Fitting a minibinder to a bacterial effector binding domain

The chemical problem at this site was to cover aromatic and other nonpolar side chains while accommodating the charged and polar groups scattered among them. The target was the effector binding domain of a bacterial transcription activator from Nitratireductor, and the binder was a helical protein of 70 residues. All structures and binding changes described here were computational predictions, with nothing measured.

Target sequence: MNFELTERDAQTLFGMIWQGSHEEAARGEVKKVISLMEALRQKAVAAVGEDGGEYEHSGLIGISRNDRPYGFRYLVALPAALAAHVSHEDMRGHDFPRMSFATAWHGAEDGDVFSHYQSMSDWIEAQGLQWARRVLHHREEYTAPAILQGAPVLRLMMPVEKS

Starting binder sequence: SLSPIAQKVIDKLKELSKKFGPLPAVVQFFIFMKVKNSDEKSLEEFLKKLKASKSYDEVVKVVDEFLNSR

The predicted pose of the binder on its target:
Amino acid sequence: MNFELTERDAQTLFGMIWQGSHEEAARGEVKKVISLMEALRQKAVAAVGEDGGEYEHSGLIGISRNDRPYGFRYLVALPAALAAHVSHEDMRGHDFPRMSFATAWHGAEDGDVFSHYQSMSDWIEAQGLQWARRVLHHREEYTAPAILQGAPVLRLMMPVEKS
Amino acid sequence: SLSPIAQKVIDKLKELSKKFGPLPAVVQFFIFMKVKNSDEKSLEEFLKKLKASKSYDEVVKVVDEFLNSR
């Protein structure tokens, strides 16, 4: 597995927030929000043309915060470049500061993500870093629409800071 | 790394995922971070309930209880 330290500049991400229990998420409620946002992404891609269709650079962004006693909040957003080309009454702008992430690719052949997070946590510590939880807890960048079909295929991103 | 009991919990979750289907990736992240930061007694109790699970729905309920625990 290859890990890297990745920066994301301060940005406004436009999307929809889902909030609910871990059980509701596991029963498909998060997938419903992802499906709605994927439809909007496809509209935006059509408006931009063929260069906007490369999913690796134009995929959905998932951001979680587990700041409640029960369940979590999950933002599903468009990359800024695509958000300018669609509108929806339930989309909102969400501001994020410049952040650093420990990052790894997770493909369909990797199965569950537990091994990646185990190795990523070890790598973070080896870099003299720690999990940063002040703004968000976890970021996912989707690399293919196959996430609607089960196995996760995404860029895993843990926010980090100096220990 | 993970304690021996934490590793057993993760291994069981992988087995259950192959058998009944995976939990959403975001939920798997929260499970991993909670397992890493849980004491041995909590993990032994969680493992016992995971071993007794016979369906995706039962795994979901056990996981939800664990993630909502202190």

The binder's second helix lay across the target's strands and against the helix bearing target F114, Y117 and Q118. The binder's first helix also met F114, while its fourth reached target H22, E23 and A26. Each mutant was made from the best design so far and compared with it.

The first mutant combined S1->D, K14->Q and F29->K, and the predicted binding call was a large loss. No reliable pose emerged. Binder S1 and K14 had hydrogen-bonded to target D122 and S115, respectively, and binder F29 had nestled among target Y117, W131, H137, H138 and M158. Burying a charge in that ring-lined pocket was a plausible cause, though the other edits could have contributed.

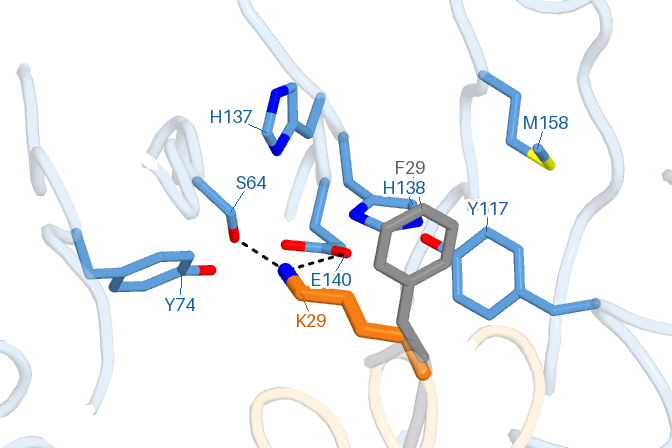
F29->K near target Y117, H137, H138 and M158, with the old side chain gray, the new one orange and target residues blue. In every panel, a dashed line is a polar contact in that particular model; the text goes by what most predictions agree on, which may be fewer bonds.

Under K36->G, predicted affinity held about steady. The lysine, on the binder's second helix, had formed a salt bridge with target E125, and glycine made no lasting contact. That ion pair apparently added little, as is common when water competes for both charges. The design kept K36.

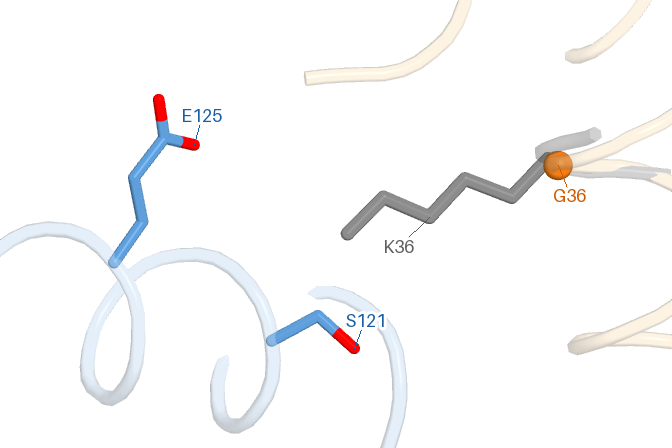
K36->G beside target S121 and E125.

In terms of predicted binding, L2->S, K14->T, F29->W and M33->K together were a large step backward, and the model could not place this binder with confidence. Binder L2 had rested on target Q118, and binder M33 on target W131 and M158. Tryptophan may have crowded the F29 pocket, or lysine may have brought charge to the nonpolar patch beside it, but the edits could not be separated.

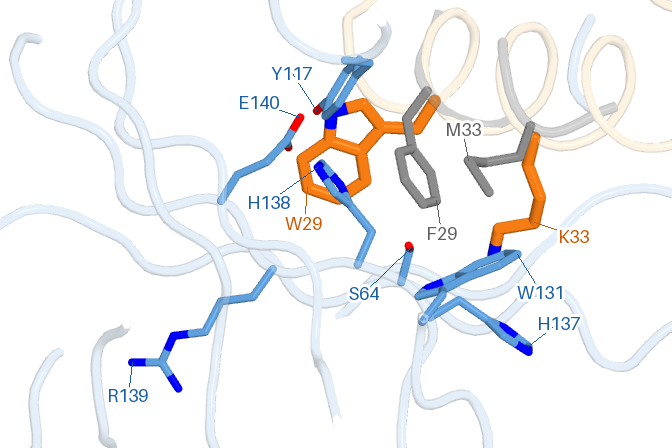
F29->W and M33->K, laid onto the earlier pose, near target Y117, W131, H137 and H138.

Given F32->I, the binder was expected to bind better. In the second helix, phenylalanine had lain against target Y117, Q118 and S121. Isoleucine kept Y117 and Q118 and exchanged S121 for F114, a more nonpolar partner. Binder K36 now reached target S121 and D122, and binder V26 met target H138, suggesting that the smaller, branched side chain let the helix settle more closely. This mutant became the best design so far.

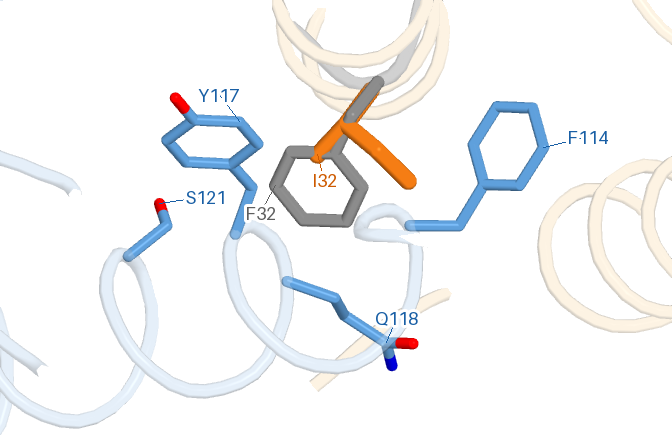
F32->I among target F114, Y117, Q118 and S121.

For S1->K, A25->I and M33->Y, the computed result was a large loss. Binder residue 1 kept its backbone hydrogen bond to target D122. At the start of the second helix, alanine had touched only target V113, whereas isoleucine also reached E140, P152 and L154. Tyrosine kept methionine's partners and added a hydrogen bond to target S121, but binder D64 lost one to target H22. The added contacts may have reflected crowding, including a nonpolar group pressed against E140.

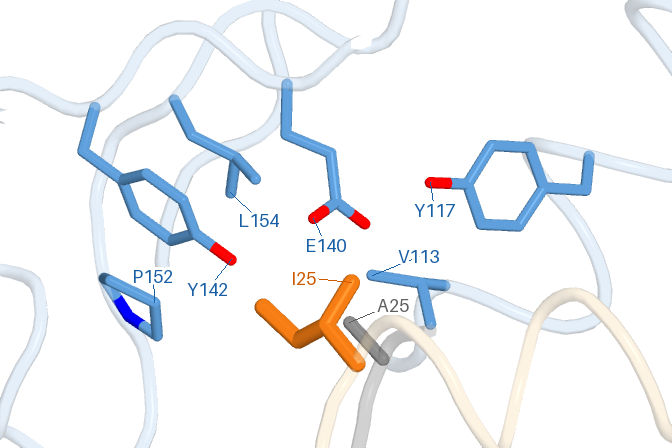
A25->I near target V113, E140, P152 and L154.

With S53->A, modelled affinity was essentially unchanged. This binder loop position had no persistent contact with the target as either residue, so removing the hydroxyl disturbed nothing evident. Serine stayed.

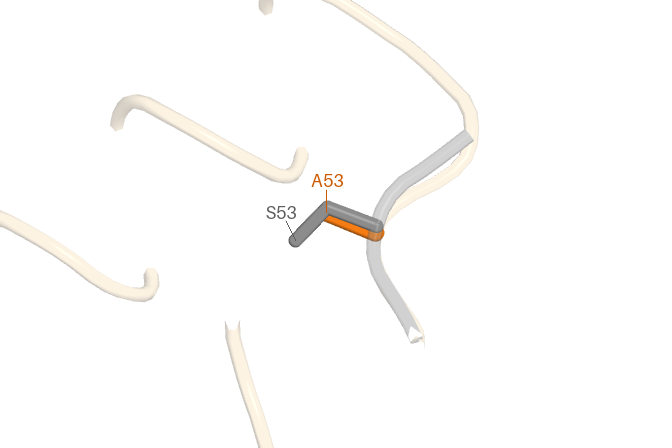
S53->A, with no target residue close enough to draw.

M33->A was a large step backward in predicted binding from the best design so far. Methionine had covered target W131 and M158, and with alanine there was no dependable pose. Because this edit came alone, it showed that the position mattered. A long, flexible, nonpolar side chain probably filled space that a methyl group left empty.

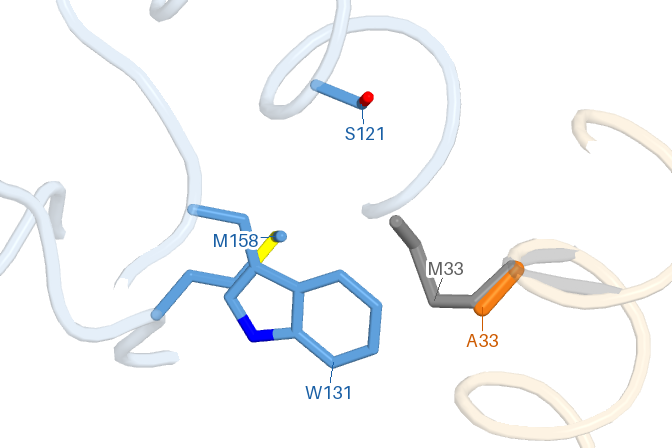
M33->A, laid onto the earlier pose, near target S121, W131 and M158.

A binder carrying Q28->Y was predicted to bind much worse. From the second helix, glutamine had packed against target V113 and F114 and hydrogen-bonded to the backbone of both. Tyrosine retained only the packing on F114, and new contacts from binder D64 and N68 did not compensate. The amide probably satisfied backbone groups that a rigid ring could cover but not pair with.

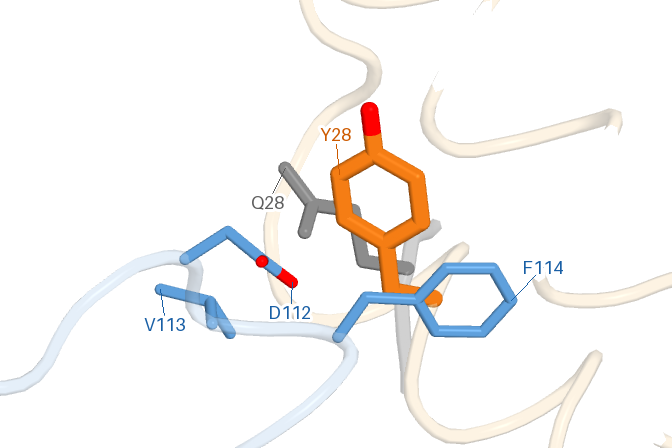
Q28->Y beside target D112, V113 and F114.

The prediction for P22->Q, A25->T, V60->I and E65->A was a gain. Threonine kept alanine's contact with target V113 and added a hydrogen bond to target E140, a sensible match between hydroxyl and carboxylate. In the fourth helix, I60 extended valine's packing on target E23 and A26 to R27. Binder Q22, in a loop, only grazed target D112, and position 65 stayed clear of the target. Positions 25 and 60 offered the likeliest explanations, though neither was isolated. All four edits were carried forward.

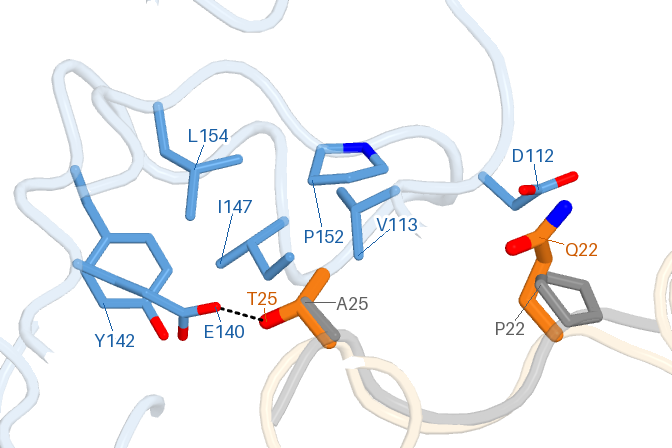
A25->T and P22->Q near target D112, V113, E140 and P152.

Under T25->A, V27->I, I32->F and L43->A, computed affinity went down. Alanine gave up the hydrogen bond to target E140. Phenylalanine again traded target F114 for S121, and binder K36 lost its contacts with target S121 and D122. Binder I27 added target H22 to valine's contact with F72, while position 43, in the third helix, had no target partner. The decline was consistent with undoing earlier edits at 25 and 32, and said little about I27.

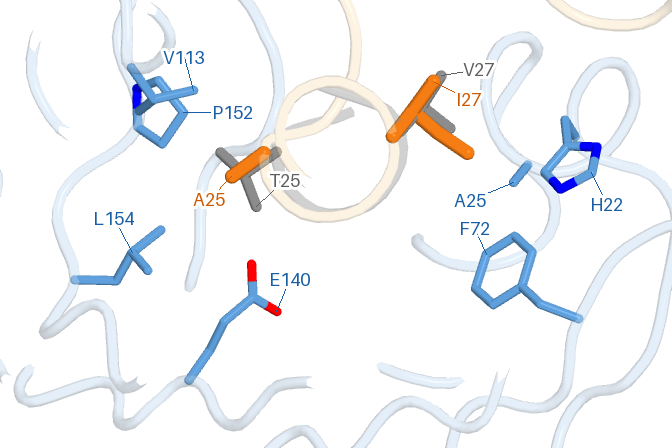
T25->A and V27->I near target H22, F72, V113 and E140.

For predicted binding, K12->A was neither a gain nor a loss. Neither side chain at this first-helix position engaged the target. Binder I32 lost contact with target Y117, at no apparent cost, and the edit was not kept.

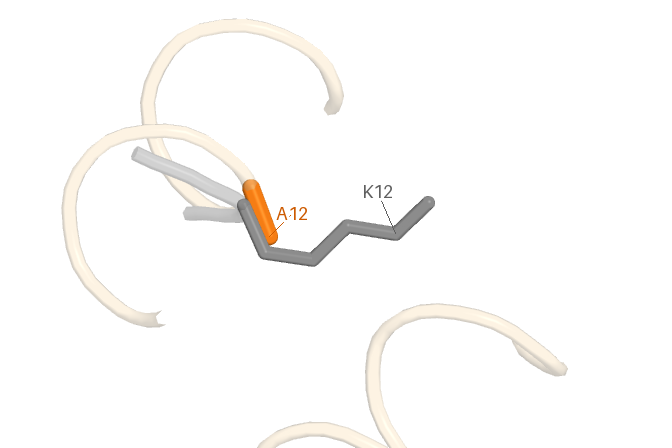
K12->A, with no target residue near enough to be shown.

With L13->A, K19->E and S53->A, the binder was expected to bind about as before. Alanine still touched target F114, as leucine had, although nearby binder I10 no longer did. Positions 19 and 53 remained off the interface. The first helix seemed able to spare some bulk over F114, but these edits were set aside.

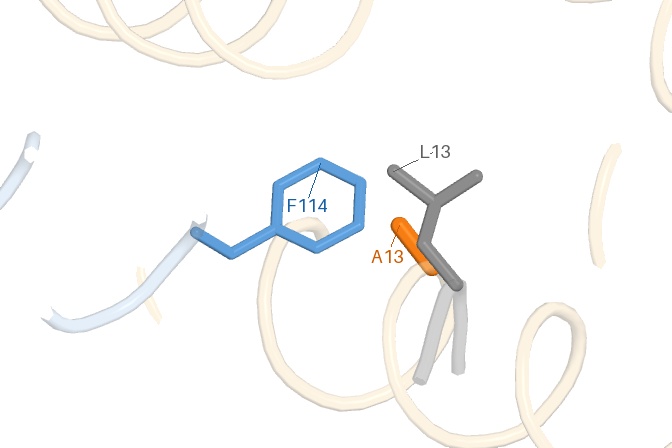
L13->A next to target F114.

The computed call for L2->I, P24->K, F30->I and M33->F was a large loss. Binder I2 made only glancing contact with target Q118, and K24 merely brushed target A25 where proline had packed against A26. At binder position 30, isoleucine kept target F72 and met H22, but lost the ring's contacts with S64 and N66. F33 retained target W131 and M158. Thinner packing or a poorly fitting ring at 33 could each have been responsible.

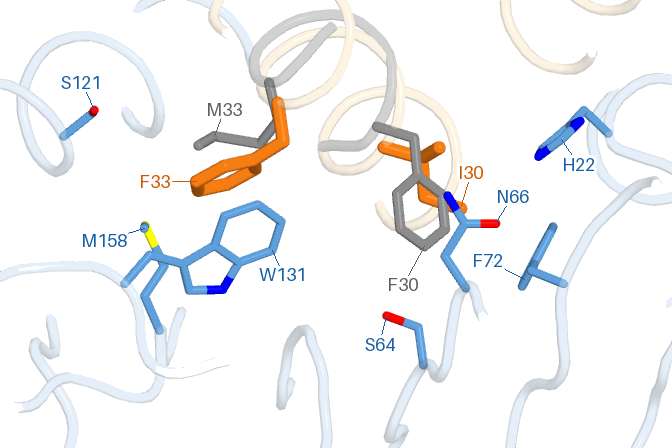
F30->I and M33->F near target S64, N66, F72, W131 and M158.

Under L13->A, F20->Y and V27->I, predicted affinity went up. A13 again kept target F114 while binder I10 lost it, and position 20 in the first helix made no lasting target contact. Isoleucine at 27 spanned target F72 and H22, where valine had met only F72. Since L13->A had appeared in a neutral mutant, this extra packing was an attractive explanation. However, V27->I had also appeared in a losing mutant, and an indirect effect of Y20 remained possible. This became the best design so far.

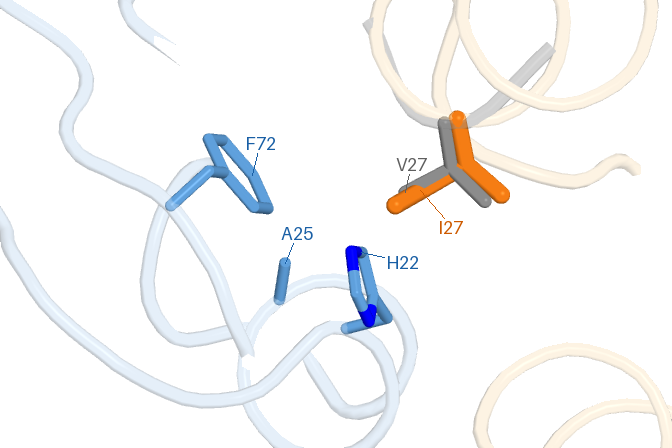
V27->I near target H22, A25 and F72.

Together, T25->A, I32->F and I60->A were a large step backward in modelled binding. The hydrogen bond to target E140 disappeared, and F32 again lost target F114 while binder K36 parted from target S121 and D122. A60 scarcely reached target E23 and A26 and lost R27, whose salt bridge with binder D57 also broke. The decline exceeded that of the earlier mutant sharing T25->A and I32->F, hinting that bulk at 60 mattered, though the backgrounds differed.

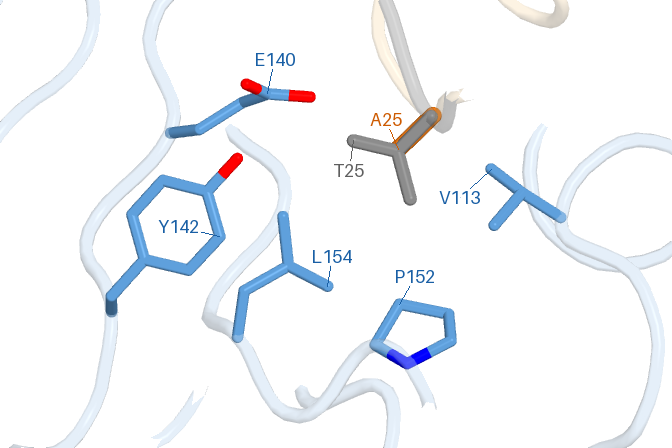
T25->A near target V113, E140 and P152.

Given Q22->Y, the binder was predicted to bind worse. The loop glutamine had lightly touched target G111, D112, G150 and P152. Tyrosine packed against D112, and binder F30 gained target H22. These contacts did not clearly explain the decline, although shielding a carboxylate with a ring can be costly. Glutamine stayed.

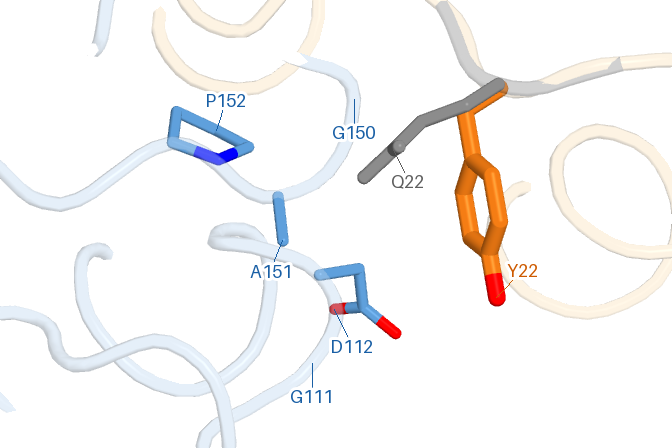
Q22->Y near target G111, D112, G150 and P152.

The overall best design carried L13->A, F20->Y, P22->Q, A25->T, V27->I, F32->I, V60->I and E65->A. It was predicted to bind far better than the start, with a confidently modelled interface.

Final binder sequence: SLSPIAQKVIDKAKELSKKYGQLPTVIQFFIIMKVKNSDEKSLEEFLKKLKASKSYDEVIKVVDAFLNSR

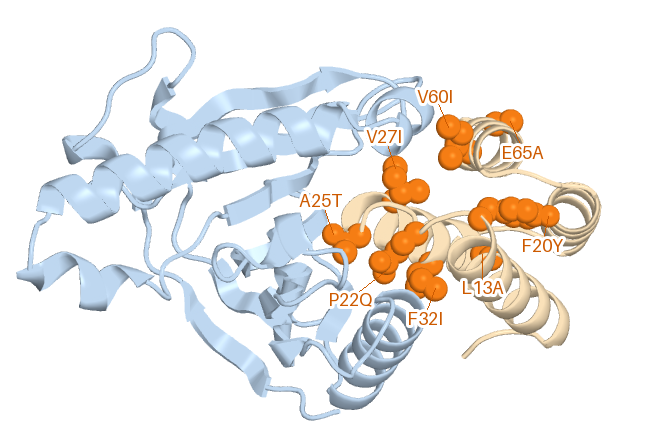
The final complex, with the target pale blue, the binder pale orange and side chains that differ from the start as orange spheres.

The predictions favored an interface carried by the binder's second helix. Single edits gave the firmest guidance: glutamine at 28 for the backbone of target V113 and F114, isoleucine over phenylalanine at 32 against target F114, Y117 and Q118, and methionine at 33 on target W131 and M158. Combined edits gave more tentative support to phenylalanine at 29 in the ring-lined pocket and at 30 over target F72, threonine at 25 for target E140, and isoleucine at both 27 and 60, beside target H22 and R27 respectively.

The changes to avoid were tyrosine at binder positions 22 and 28 and alanine at 33. Every mutant that replaced binder F29 or M33, whether with lysine or an aromatic side chain, also fared much worse in the model, though those edits never came alone. Binder positions 12, 13, 36 and 53 tolerated smaller residues in the designs where they were tested. Overall, the predictions favored nonpolar side chains sized to fit, with polar groups placed where the target offered a hydrogen-bonding partner.